# Minibinder mutants against a LytTR family DNA-binding domain protein from Lactobacillus

Target, the LytTR family transcriptional regulator DNA-binding domain-containing protein: MRVYDKNKVFDCLGTLKDYEKRYPSLVPADRQSLINLDAVQNYDEKKGIAYFDQGVVHSVAVRRRRSIMLKLNATKKEP

Starting minibinder, the first baseline: SSPEAALARVMTIFMRVMNLVESGASVSELENILREIRRERRRAVEPLDRKMLNKLEKLTLSLIERAKAAQ

Backbone model:
């Protein structure tokens, strides 16, 4: 990837951090992605896979798998 | 409601663009996502969604130019 494309990727990632600040339900899944905990339909902590609507899946970095499980459990127990 | 649906669509588009950056994408795939970005940009209400979609469009256009040059 040339330097110019890398800069545009960084611009998108910078804006992604603004989403983290604005929406508490958006959490990092890895260095370049957020997942919306409210939209997760099922979660496989062992494989690190979050399942969403219409067959959409997203991988979760090993270091974040446990924290995402804990956050999902906490939000599901708040009626 | 509509703001939550828009957020989901923008985040999905973002993830698709990042995956195409990582994997290397065909011109056809990139043009498909560009169409989705532009459609979403036209109906975007939230300033943050508009900001992200503008940046995603610029990135996707750059990727298309690069993919065409490599043909």

Structures and effects on binding alike are computed estimates, and none has been tested by experiment.

## Met11Tyr/Phe14Val/Arg66Tyr

Consequence of Met11Tyr/Phe14Val/Arg66Tyr: binding was predicted to weaken greatly, so the baseline stood. On the binder's helix 1, Met11 had packed against the target's Leu16 and Tyr19, and Phe14 against its Cys12 and Leu16. On helix 3, Arg66 had formed a salt bridge with the target's Asp5. The mutant had no reliable placement, so its new contacts cannot be read. A likely contributor is that Val fills less space than Phe and Tyr carries no charge for Asp5, but the three replacements were not separated.

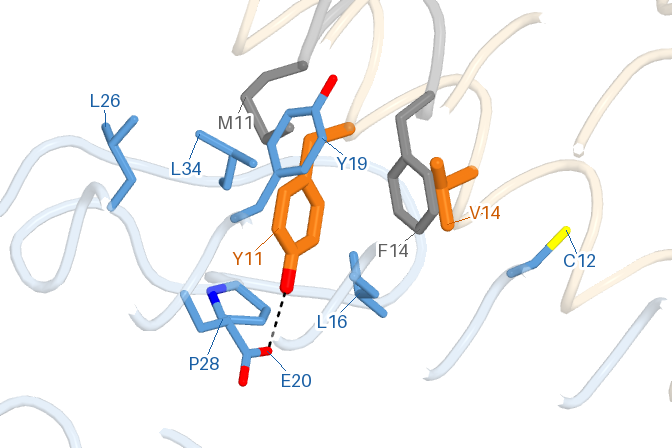
Close-up of Met11Tyr and Phe14Val, with the old side chains in gray, the new ones in orange and target residues including Cys12, Leu16 and Tyr19 in blue. Only one of the repeated predictions is pictured each time, with dashes for its possible hydrogen bonds; some don't hold up in repeat predictions, and the text doesn't count them.

## Glu22Thr/Leu59Ser/Arg66Gly

Under Glu22Thr/Leu59Ser/Arg66Gly, the interface with the target was predicted to become weaker, and the baseline was kept. Helix 1 residue 22 made only slight contact either way, with the target's Gln32 as Glu and its Met1 as Thr. On helix 3, Leu59 had packed on the target's Lys8 and Val9; Ser59 instead made a side-chain hydrogen bond to the Lys8 backbone. Gly66 lost the salt bridge to the target's Asp5. Nearby, the binder's Met18 and Lys58 lost their packing, and Ser62 its hydrogen bond to Asp5. Losing both a greasy side chain and a charged one probably cost more than one new hydrogen bond returned.

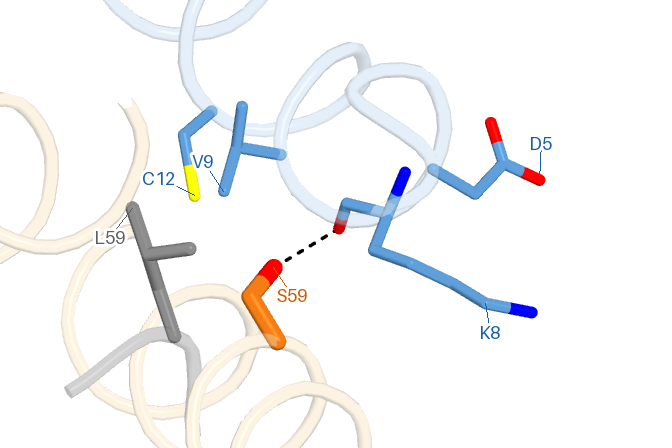
Close-up of Leu59Ser, with the target's Asp5, Lys8, Val9 and Cys12 drawn.

## Met15Gln/Glu46Trp/Leu59Gln

According to the prediction, the Met15Gln/Glu46Trp/Leu59Gln mutant bound the target much worse than the baseline, which was retained. Met15, on helix 1, had only grazed the target's His58. Glu46, in a loop, had formed a salt bridge with the target's Arg22, and helix 3 Leu59 had packed on its Lys8 and Val9. No dependable pose emerged for the mutant. Trp cannot supply the negative charge that faced Arg22, and Gln is more polar than the Leu it replaced; either could have hurt, and the trial cannot say which did.

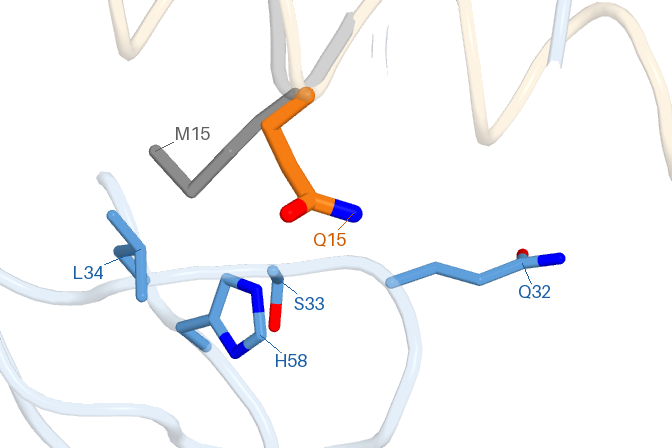
Close-up of Met15Gln, the mutant laid onto the earlier design's pose, with the target's Gln32, Ser33, Leu34 and His58 drawn.

## Leu48Phe/Asp49Gly/Lys58Arg

Under Leu48Phe/Asp49Gly/Lys58Arg, binding to the target was predicted to be much worse, leaving the baseline in place. All three positions are on helix 3. Leu48 had packed on the target's Asp18, Tyr19 and Arg22, while Asp49 had hydrogen-bonded to Tyr19 through both its side chain and its backbone. Lys58 had packed on the target's Lys8. The model gave no trustworthy arrangement for the mutant. Phe is bulkier than Leu, and Gly has no side chain to renew Asp49's bond; these are plausible causes, whereas Lys58Arg at least kept the charge.

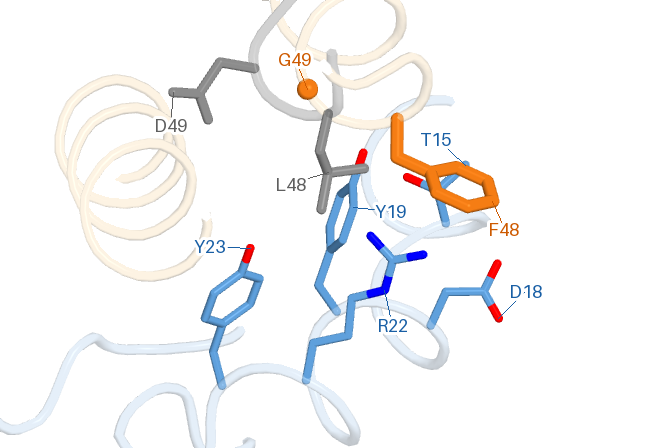
Close-up of Leu48Phe and Asp49Gly, with the target's Thr15, Asp18, Tyr19, Arg22 and Tyr23 drawn.

## Val10Ile/Glu46Tyr/Leu48Tyr

Binding with Val10Ile/Glu46Tyr/Leu48Tyr was predicted to worsen greatly, and the baseline did not change. Val10, on helix 1, had made only marginal contact with the target's Tyr19. The loop's Glu46 had paired with the target's Arg22, and helix 3 Leu48 had packed on Asp18, Tyr19 and Arg22 of the target. The mutant's position was too uncertain to show what replaced these contacts. The loss of Glu46's negative charge beside Arg22 is one reasonable suspect, the larger, more polar ring at position 48 another.

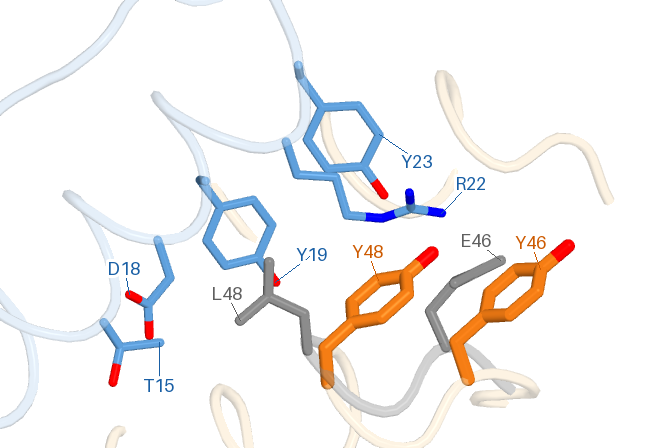
Close-up of Leu48Tyr and Glu46Tyr, the mutant laid onto the earlier design's pose, with target residues including Asp18, Tyr19 and Arg22 drawn.

## Leu7Tyr/Met15Leu/Lys55Leu

Flag on Leu7Tyr/Met15Leu/Lys55Leu: a large predicted loss of affinity, with the baseline carried on. On helix 1, Leu7 had packed on the target's Tyr19 and Tyr23, and Met15 had touched His58 lightly. On helix 3, Lys55 had packed on the target's Asp11 and hydrogen-bonded to its Thr15. The mutant could not be placed with confidence. Leu at position 55 has neither the charge to suit Asp11 nor a polar group to bond Thr15, which may explain part of the drop.

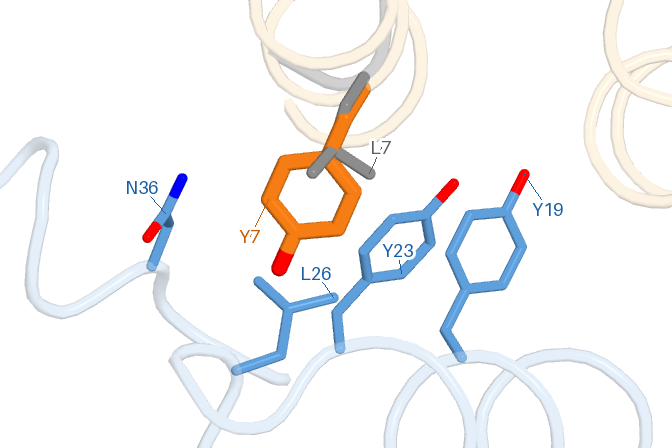
Close-up of Leu7Tyr, the mutant laid onto the earlier design's pose, with the target's Tyr19, Tyr23, Leu26 and Asn36 drawn.

## Glu46Lys/Leu59Gln/Ser62Leu

Consequence of Glu46Lys/Leu59Gln/Ser62Leu: greatly weakened binding, by the prediction, and no change of baseline. Glu46, in the loop, had formed a salt bridge with the target's Arg22. On helix 3, Leu59 had packed on the target's Lys8 and Val9, and Ser62 had hydrogen-bonded to its Asp5 while packing on Lys8. No firm pose was found for the mutant. Lys46 would put a positive charge where Glu had answered Arg22, so repulsion is a likely factor, though not an isolated one.

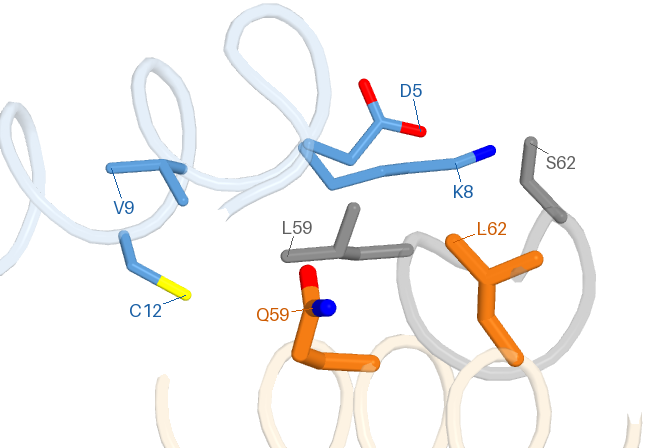
Close-up of Leu59Gln and Ser62Leu, with the target's Asp5, Lys8, Val9 and Cys12 drawn.

## Leu7Met/Phe14Glu/Glu22Arg

Under Leu7Met/Phe14Glu/Glu22Arg, the interface with the target was predicted to become much weaker; the baseline held its place. All three positions lie on helix 1. Leu7 had packed on the target's Tyr19 and Tyr23, Phe14 on its Cys12 and Leu16, and Glu22 had barely reached its Gln32. The mutant's contacts could not be resolved. The likeliest problem is Phe14Glu, which would set a charged group against the greasy surface of Cys12 and Leu16, but the other two replacements came with it.

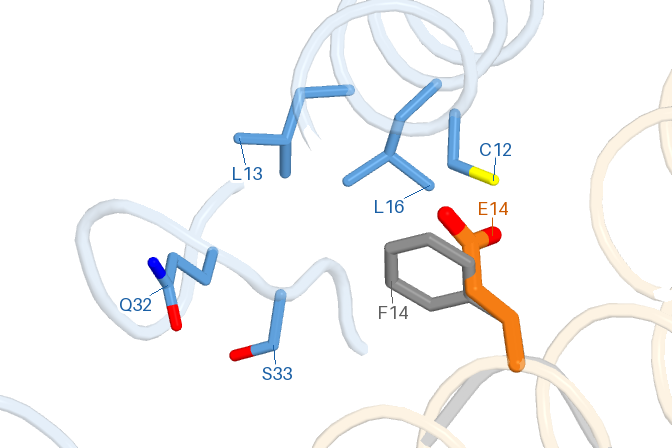
Close-up of Phe14Glu, the mutant laid onto the earlier design's pose, with target residues including Cys12, Leu13 and Leu16 drawn.

## Met15Gln/Leu48Ile/Lys55Arg

According to the prediction, the Met15Gln/Leu48Ile/Lys55Arg mutant bound the target better than the baseline, and it became the new baseline. Helix 1 Gln15 brushed the target's Gln32 and Ser33 where Met15 had grazed His58. On helix 3, Ile48 kept Leu48's packing on the target's Asp18, Tyr19 and Arg22 and its backbone hydrogen bond to Tyr19. Arg55 kept the packing on Asp11 and the bond to Thr15, and its side chain added a hydrogen bond to the Asp11 backbone. That extra bond may have helped, since Arg can form several at once. The binder's Arg66 stopped packing on the target's Arg2.

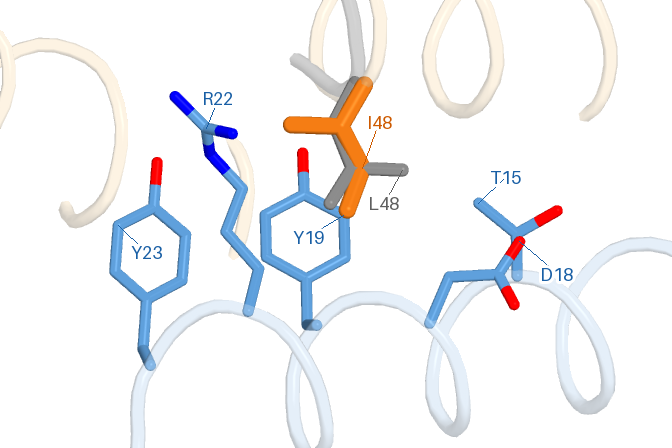
Close-up of Leu48Ile, with the target's Thr15, Asp18, Tyr19, Arg22 and Tyr23 drawn.

## Glu22Asp/Ile48Val/Ser62Arg

Under Glu22Asp/Ile48Val/Ser62Arg, binding to the target was predicted to be better, so this mutant took over as the baseline. Helix 1 Glu22 had come to pair with the target's Arg31 and hydrogen-bond to its Gln32; Asp22 made no lasting contact. On helix 3, Val48 kept the packing on the target's Asp18, Tyr19 and Arg22 but lost the backbone bond to Tyr19. Arg62 exchanged Ser62's contacts with Asp5 and Lys8 for packing on Tyr4, where Arg66 no longer packed. On helix 1, Phe14 gained packing on the target's Leu13, and Gln15's side chain a hydrogen bond to the Gln32 backbone. With losses on both sides of the ledger, the contacts do not settle why the prediction improved.

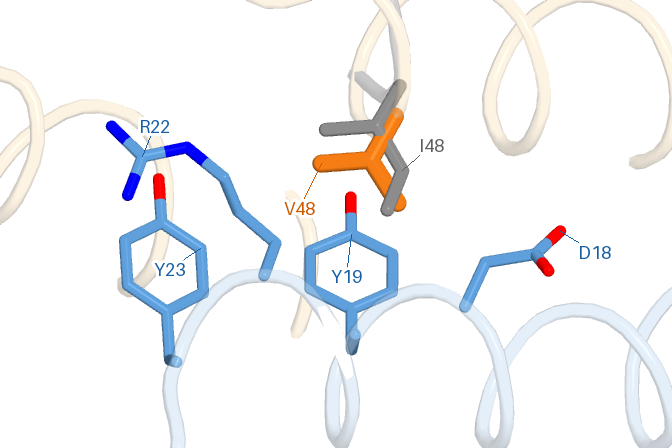
Close-up of Ile48Val, with the target's Asp18, Tyr19, Arg22 and Tyr23 drawn.

## Val10Leu/Ser28Pro/Leu59Ile

Binding with Val10Leu/Ser28Pro/Leu59Ile was predicted to worsen greatly, and the baseline was left as it was. Helix 1 Val10 had made slight contact with the target's Tyr19, and helix 2 Ser28 none that lasted. Helix 3 Leu59 had packed on the target's Lys8, Val9 and Cys12. The mutant had no credible pose. Pro commonly disrupts helices, so Ser28Pro may have harmed the binder's own fold without touching the target; Leu59Ile, which stays greasy, is harder to blame on polarity.

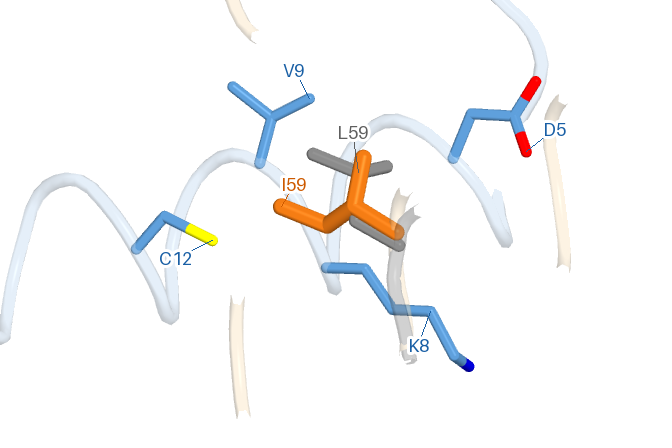
Close-up of Leu59Ile, the mutant laid onto the earlier design's pose, with the target's Asp5, Lys8, Val9 and Cys12 drawn.

## Val10Ala/Arg55Lys/Leu63Ser

Flag on Val10Ala/Arg55Lys/Leu63Ser: a large predicted loss of affinity, with the baseline unchanged. Here the binder was modelled in a shifted position. Val10 on helix 1 and Leu63 on helix 3 had touched the target's Tyr19 and Asp5 only lightly, and their replacements made no lasting contact. Helix 3 Lys55 packed on the target's Leu13 and Thr15 and bonded to the Leu13 backbone, whereas Arg55 had worked at Asp11 and Thr15. On helix 1, Leu7 and Met11 moved onto the target's Tyr4, while Met11 and Phe14 both lost Leu16. That lost greasy packing probably mattered, but what caused the shift is unclear.

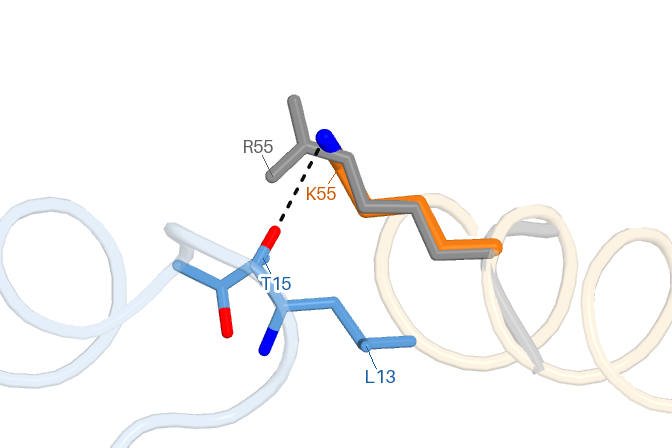
Close-up of Arg55Lys, the old binder laid onto the new pose, with the target's Leu13 and Thr15 drawn.

## Phe14Tyr/Met52Ile/Arg66Tyr

Consequence of Phe14Tyr/Met52Ile/Arg66Tyr: much weaker binding, as predicted, and the baseline remained. Helix 1 Phe14 had packed on the target's Cys12, Leu13, Leu16 and Gln32. On helix 3, Met52 had packed on Cys12, Thr15, Leu16 and Tyr19 of the target, and Arg66 had paired with its Asp5. The modelling left the mutant's placement unsettled. Tyr14 would bring a polar hydroxyl to a largely greasy site, and Tyr66 would give up the charge that matched Asp5; both are possible causes.

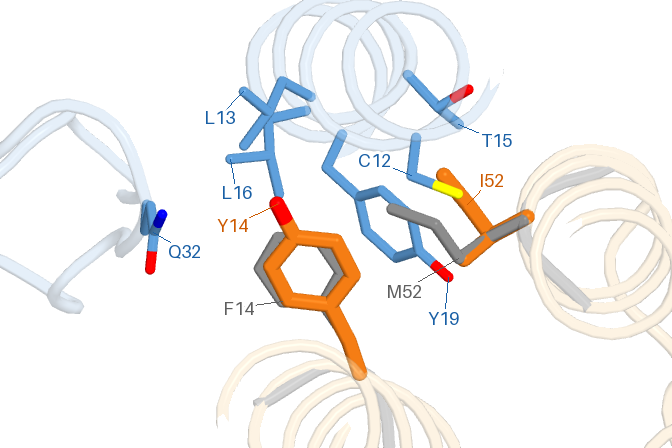
Close-up of Phe14Tyr and Met52Ile, the mutant laid onto the earlier design's pose, with target residues including Cys12, Leu16 and Tyr19 drawn.

## Met18His/Val21Met/Leu59Tyr

Under Met18His/Val21Met/Leu59Tyr, the interface with the target was predicted to become much weaker, so the baseline stayed. On helix 1, Met18 had packed on the target's Cys12 and Val21 on its Val9. On helix 3, Leu59 had packed on Lys8, Val9 and Cys12 of the target. No convincing pose was available for the mutant. These three side chains served neighboring parts of one small greasy patch, so changes in size and polarity there may have added up.

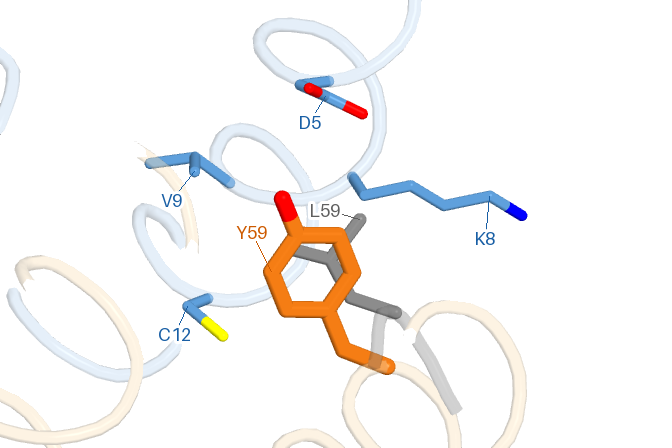
Close-up of Leu59Tyr, with the target's Asp5, Lys8, Val9 and Cys12 drawn.

## Val10Ile/Glu46Ile/Arg55Lys

According to the prediction, the Val10Ile/Glu46Ile/Arg55Lys mutant bound the target much worse than the baseline, which was not replaced. Helix 1 Ile10 touched the target's Tyr19 as lightly as Val10 had. Helix 3 Lys55 kept Arg55's contacts with Asp11 and Thr15 and added packing on Cys12. In the loop, Ile46 lost the salt bridge to the target's Arg22 and only skimmed Tyr23. Phe14 and Gln15 also lost their contacts with the target's Leu13 and Gln32. The missing charge pair at Arg22 is the clearest likely cause.

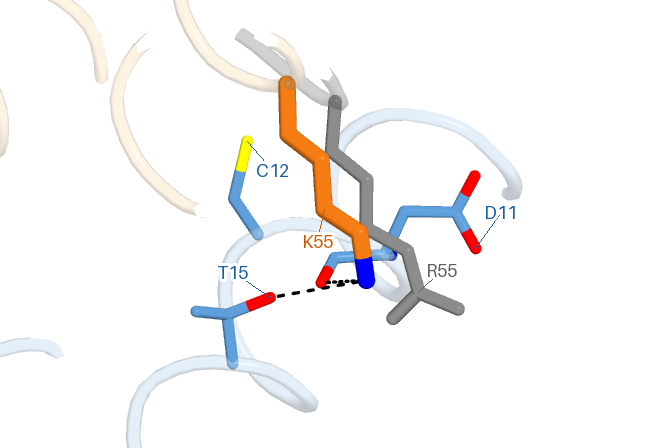
Close-up of Arg55Lys, with the target's Asp11, Cys12 and Thr15 drawn.

## Val48Leu/Arg55Lys/Arg66Met

Under Val48Leu/Arg55Lys/Arg66Met, binding to the target was predicted to be worse, and the baseline was kept. All three positions are on helix 3. Leu48 held the packing on the target's Asp18, Tyr19 and Arg22 and regained a backbone bond to Tyr19, as did Asp49. Lys55 matched Arg55's contacts with Asp11 and Thr15. Met66 still packed on the target's Asp5 but, being uncharged, could not form the salt bridge, a probable part of the cost. Phe14's packing on Leu13 and Gln15's bond to the Gln32 backbone also disappeared.

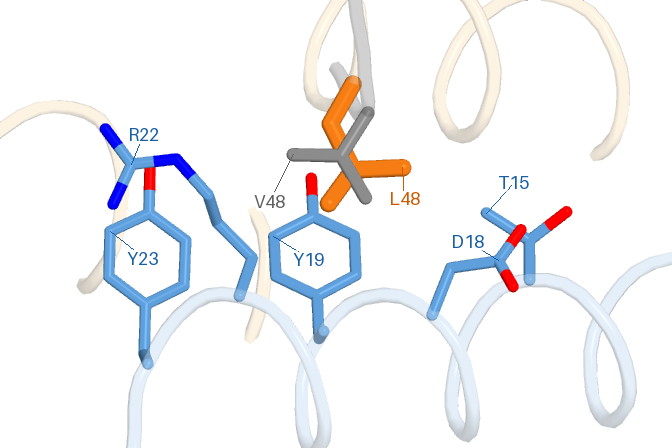
Close-up of Val48Leu, with the target's Thr15, Asp18, Tyr19, Arg22 and Tyr23 drawn.

## Val21Ala/Arg55Lys/Arg62Asn

Binding with Val21Ala/Arg55Lys/Arg62Asn was predicted to hold at about the same level, and the baseline was not changed. Helix 1 Ala21 lost Val21's packing on the target's Val9. On helix 3, Lys55 still packed on Asp11 but lost its hydrogen bonds there and at Thr15. Asn62 left the target's Tyr4, bonded to Asp5 and packed on Lys8. The new polar contact may have offset the losses, though the trial cannot show that directly.

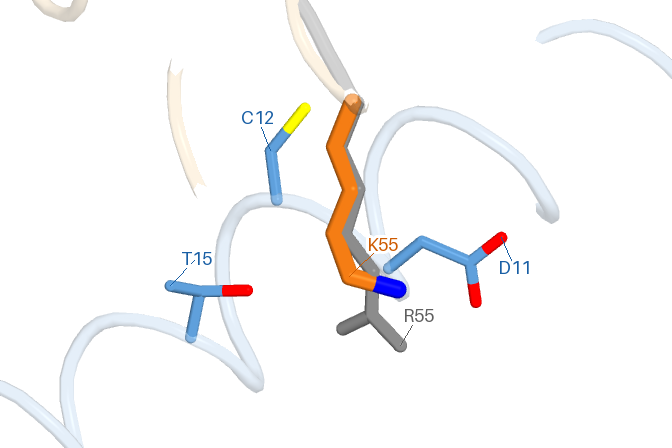
Close-up of Arg55Lys, with the target's Asp11, Cys12 and Thr15 drawn.

## Gln15Phe/Leu59Ala/Arg62Gln

Flag on Gln15Phe/Leu59Ala/Arg62Gln: a large predicted loss of affinity, and the baseline stood. Helix 1 Gln15 had used its side chain to bond the target's Gln32 backbone. On helix 3, Leu59 had packed on the target's Lys8, Val9 and Cys12, and Arg62 on its Tyr4. The mutant's binding position could not be determined reliably. Phe cannot make Gln15's side-chain hydrogen bond, and Ala is much smaller than Leu, so either loss may have contributed.

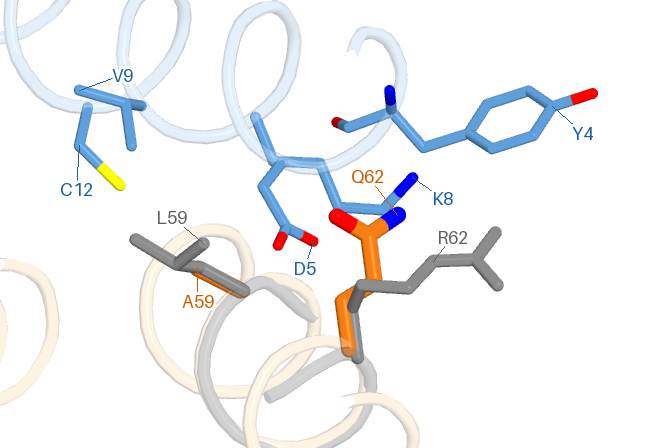
Close-up of Leu59Ala and Arg62Gln, the mutant laid onto the earlier design's pose, with target residues including Tyr4, Lys8 and Val9 drawn.

## The best design

The best design was the Glu22Asp/Ile48Val/Ser62Arg mutant, which also carried Met15Gln and Lys55Arg. It was predicted to bind far better than the starting design.

Final minibinder: SSPEAALARVMTIFQRVMNLVDSGASVSELENILREIRRERRRAVEPVDRKMLNRLEKLTLRLIERAKAAQ

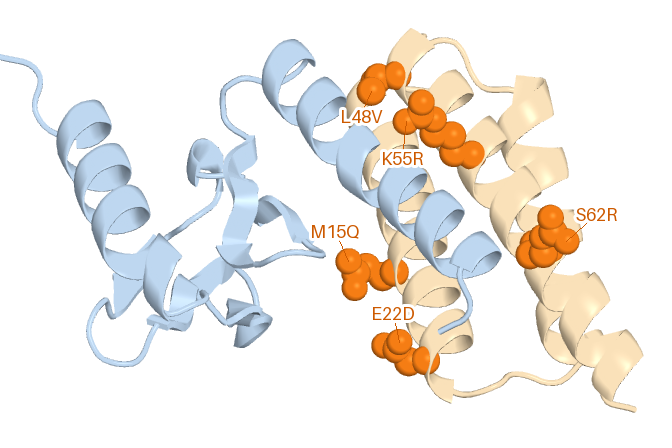
The whole final complex, with the target in pale blue, the binder in pale orange and the side chains that differ from the start as orange spheres.

## What this target wants from a binder

The predictions favor a greasy core on two binder helices. Leu7, Met11, Phe14 and Met18 on helix 1, with Met52, Leu56 and Leu59 on helix 3, cover a target surface that includes Cys12, Leu16 and Tyr19. Phe14 lost out as Val, Glu and Tyr, and Leu59 as Ser, Gln, Ile, Tyr and Ala, always alongside other replacements. Keeping both is the safer choice. Val21 looks less critical, since a mutant with Ala there held its predicted binding.

At position 48, a compact, greasy side chain is favored: Ile and Val appeared in improved mutants, Phe and Tyr in much weaker ones.

Charge should answer charge around this core. Glu46 faces the target's Arg22, and every mutant that replaced it fared much worse. Arg66 faces Asp5, and Tyr, Gly and Met there all came with losses. At position 55, a long, positively charged side chain suits Asp11 and Thr15. Arg arrived with an improvement, but mutants returning to Lys ranged from unchanged to much worse, so its advantage over Lys is unproven.

Polar choices at the edge depend more on context. Gln15 appeared in both a failed and an improved mutant, and position 62 tolerated Arg and, in one combination, Asn. What to avoid is clearer: polar or undersized replacements in the core, bulky rings at position 48, and loss of the charges facing Arg22 and Asp5. Because replacements were always tested in threes, single changes at these positions would be the most informative next step.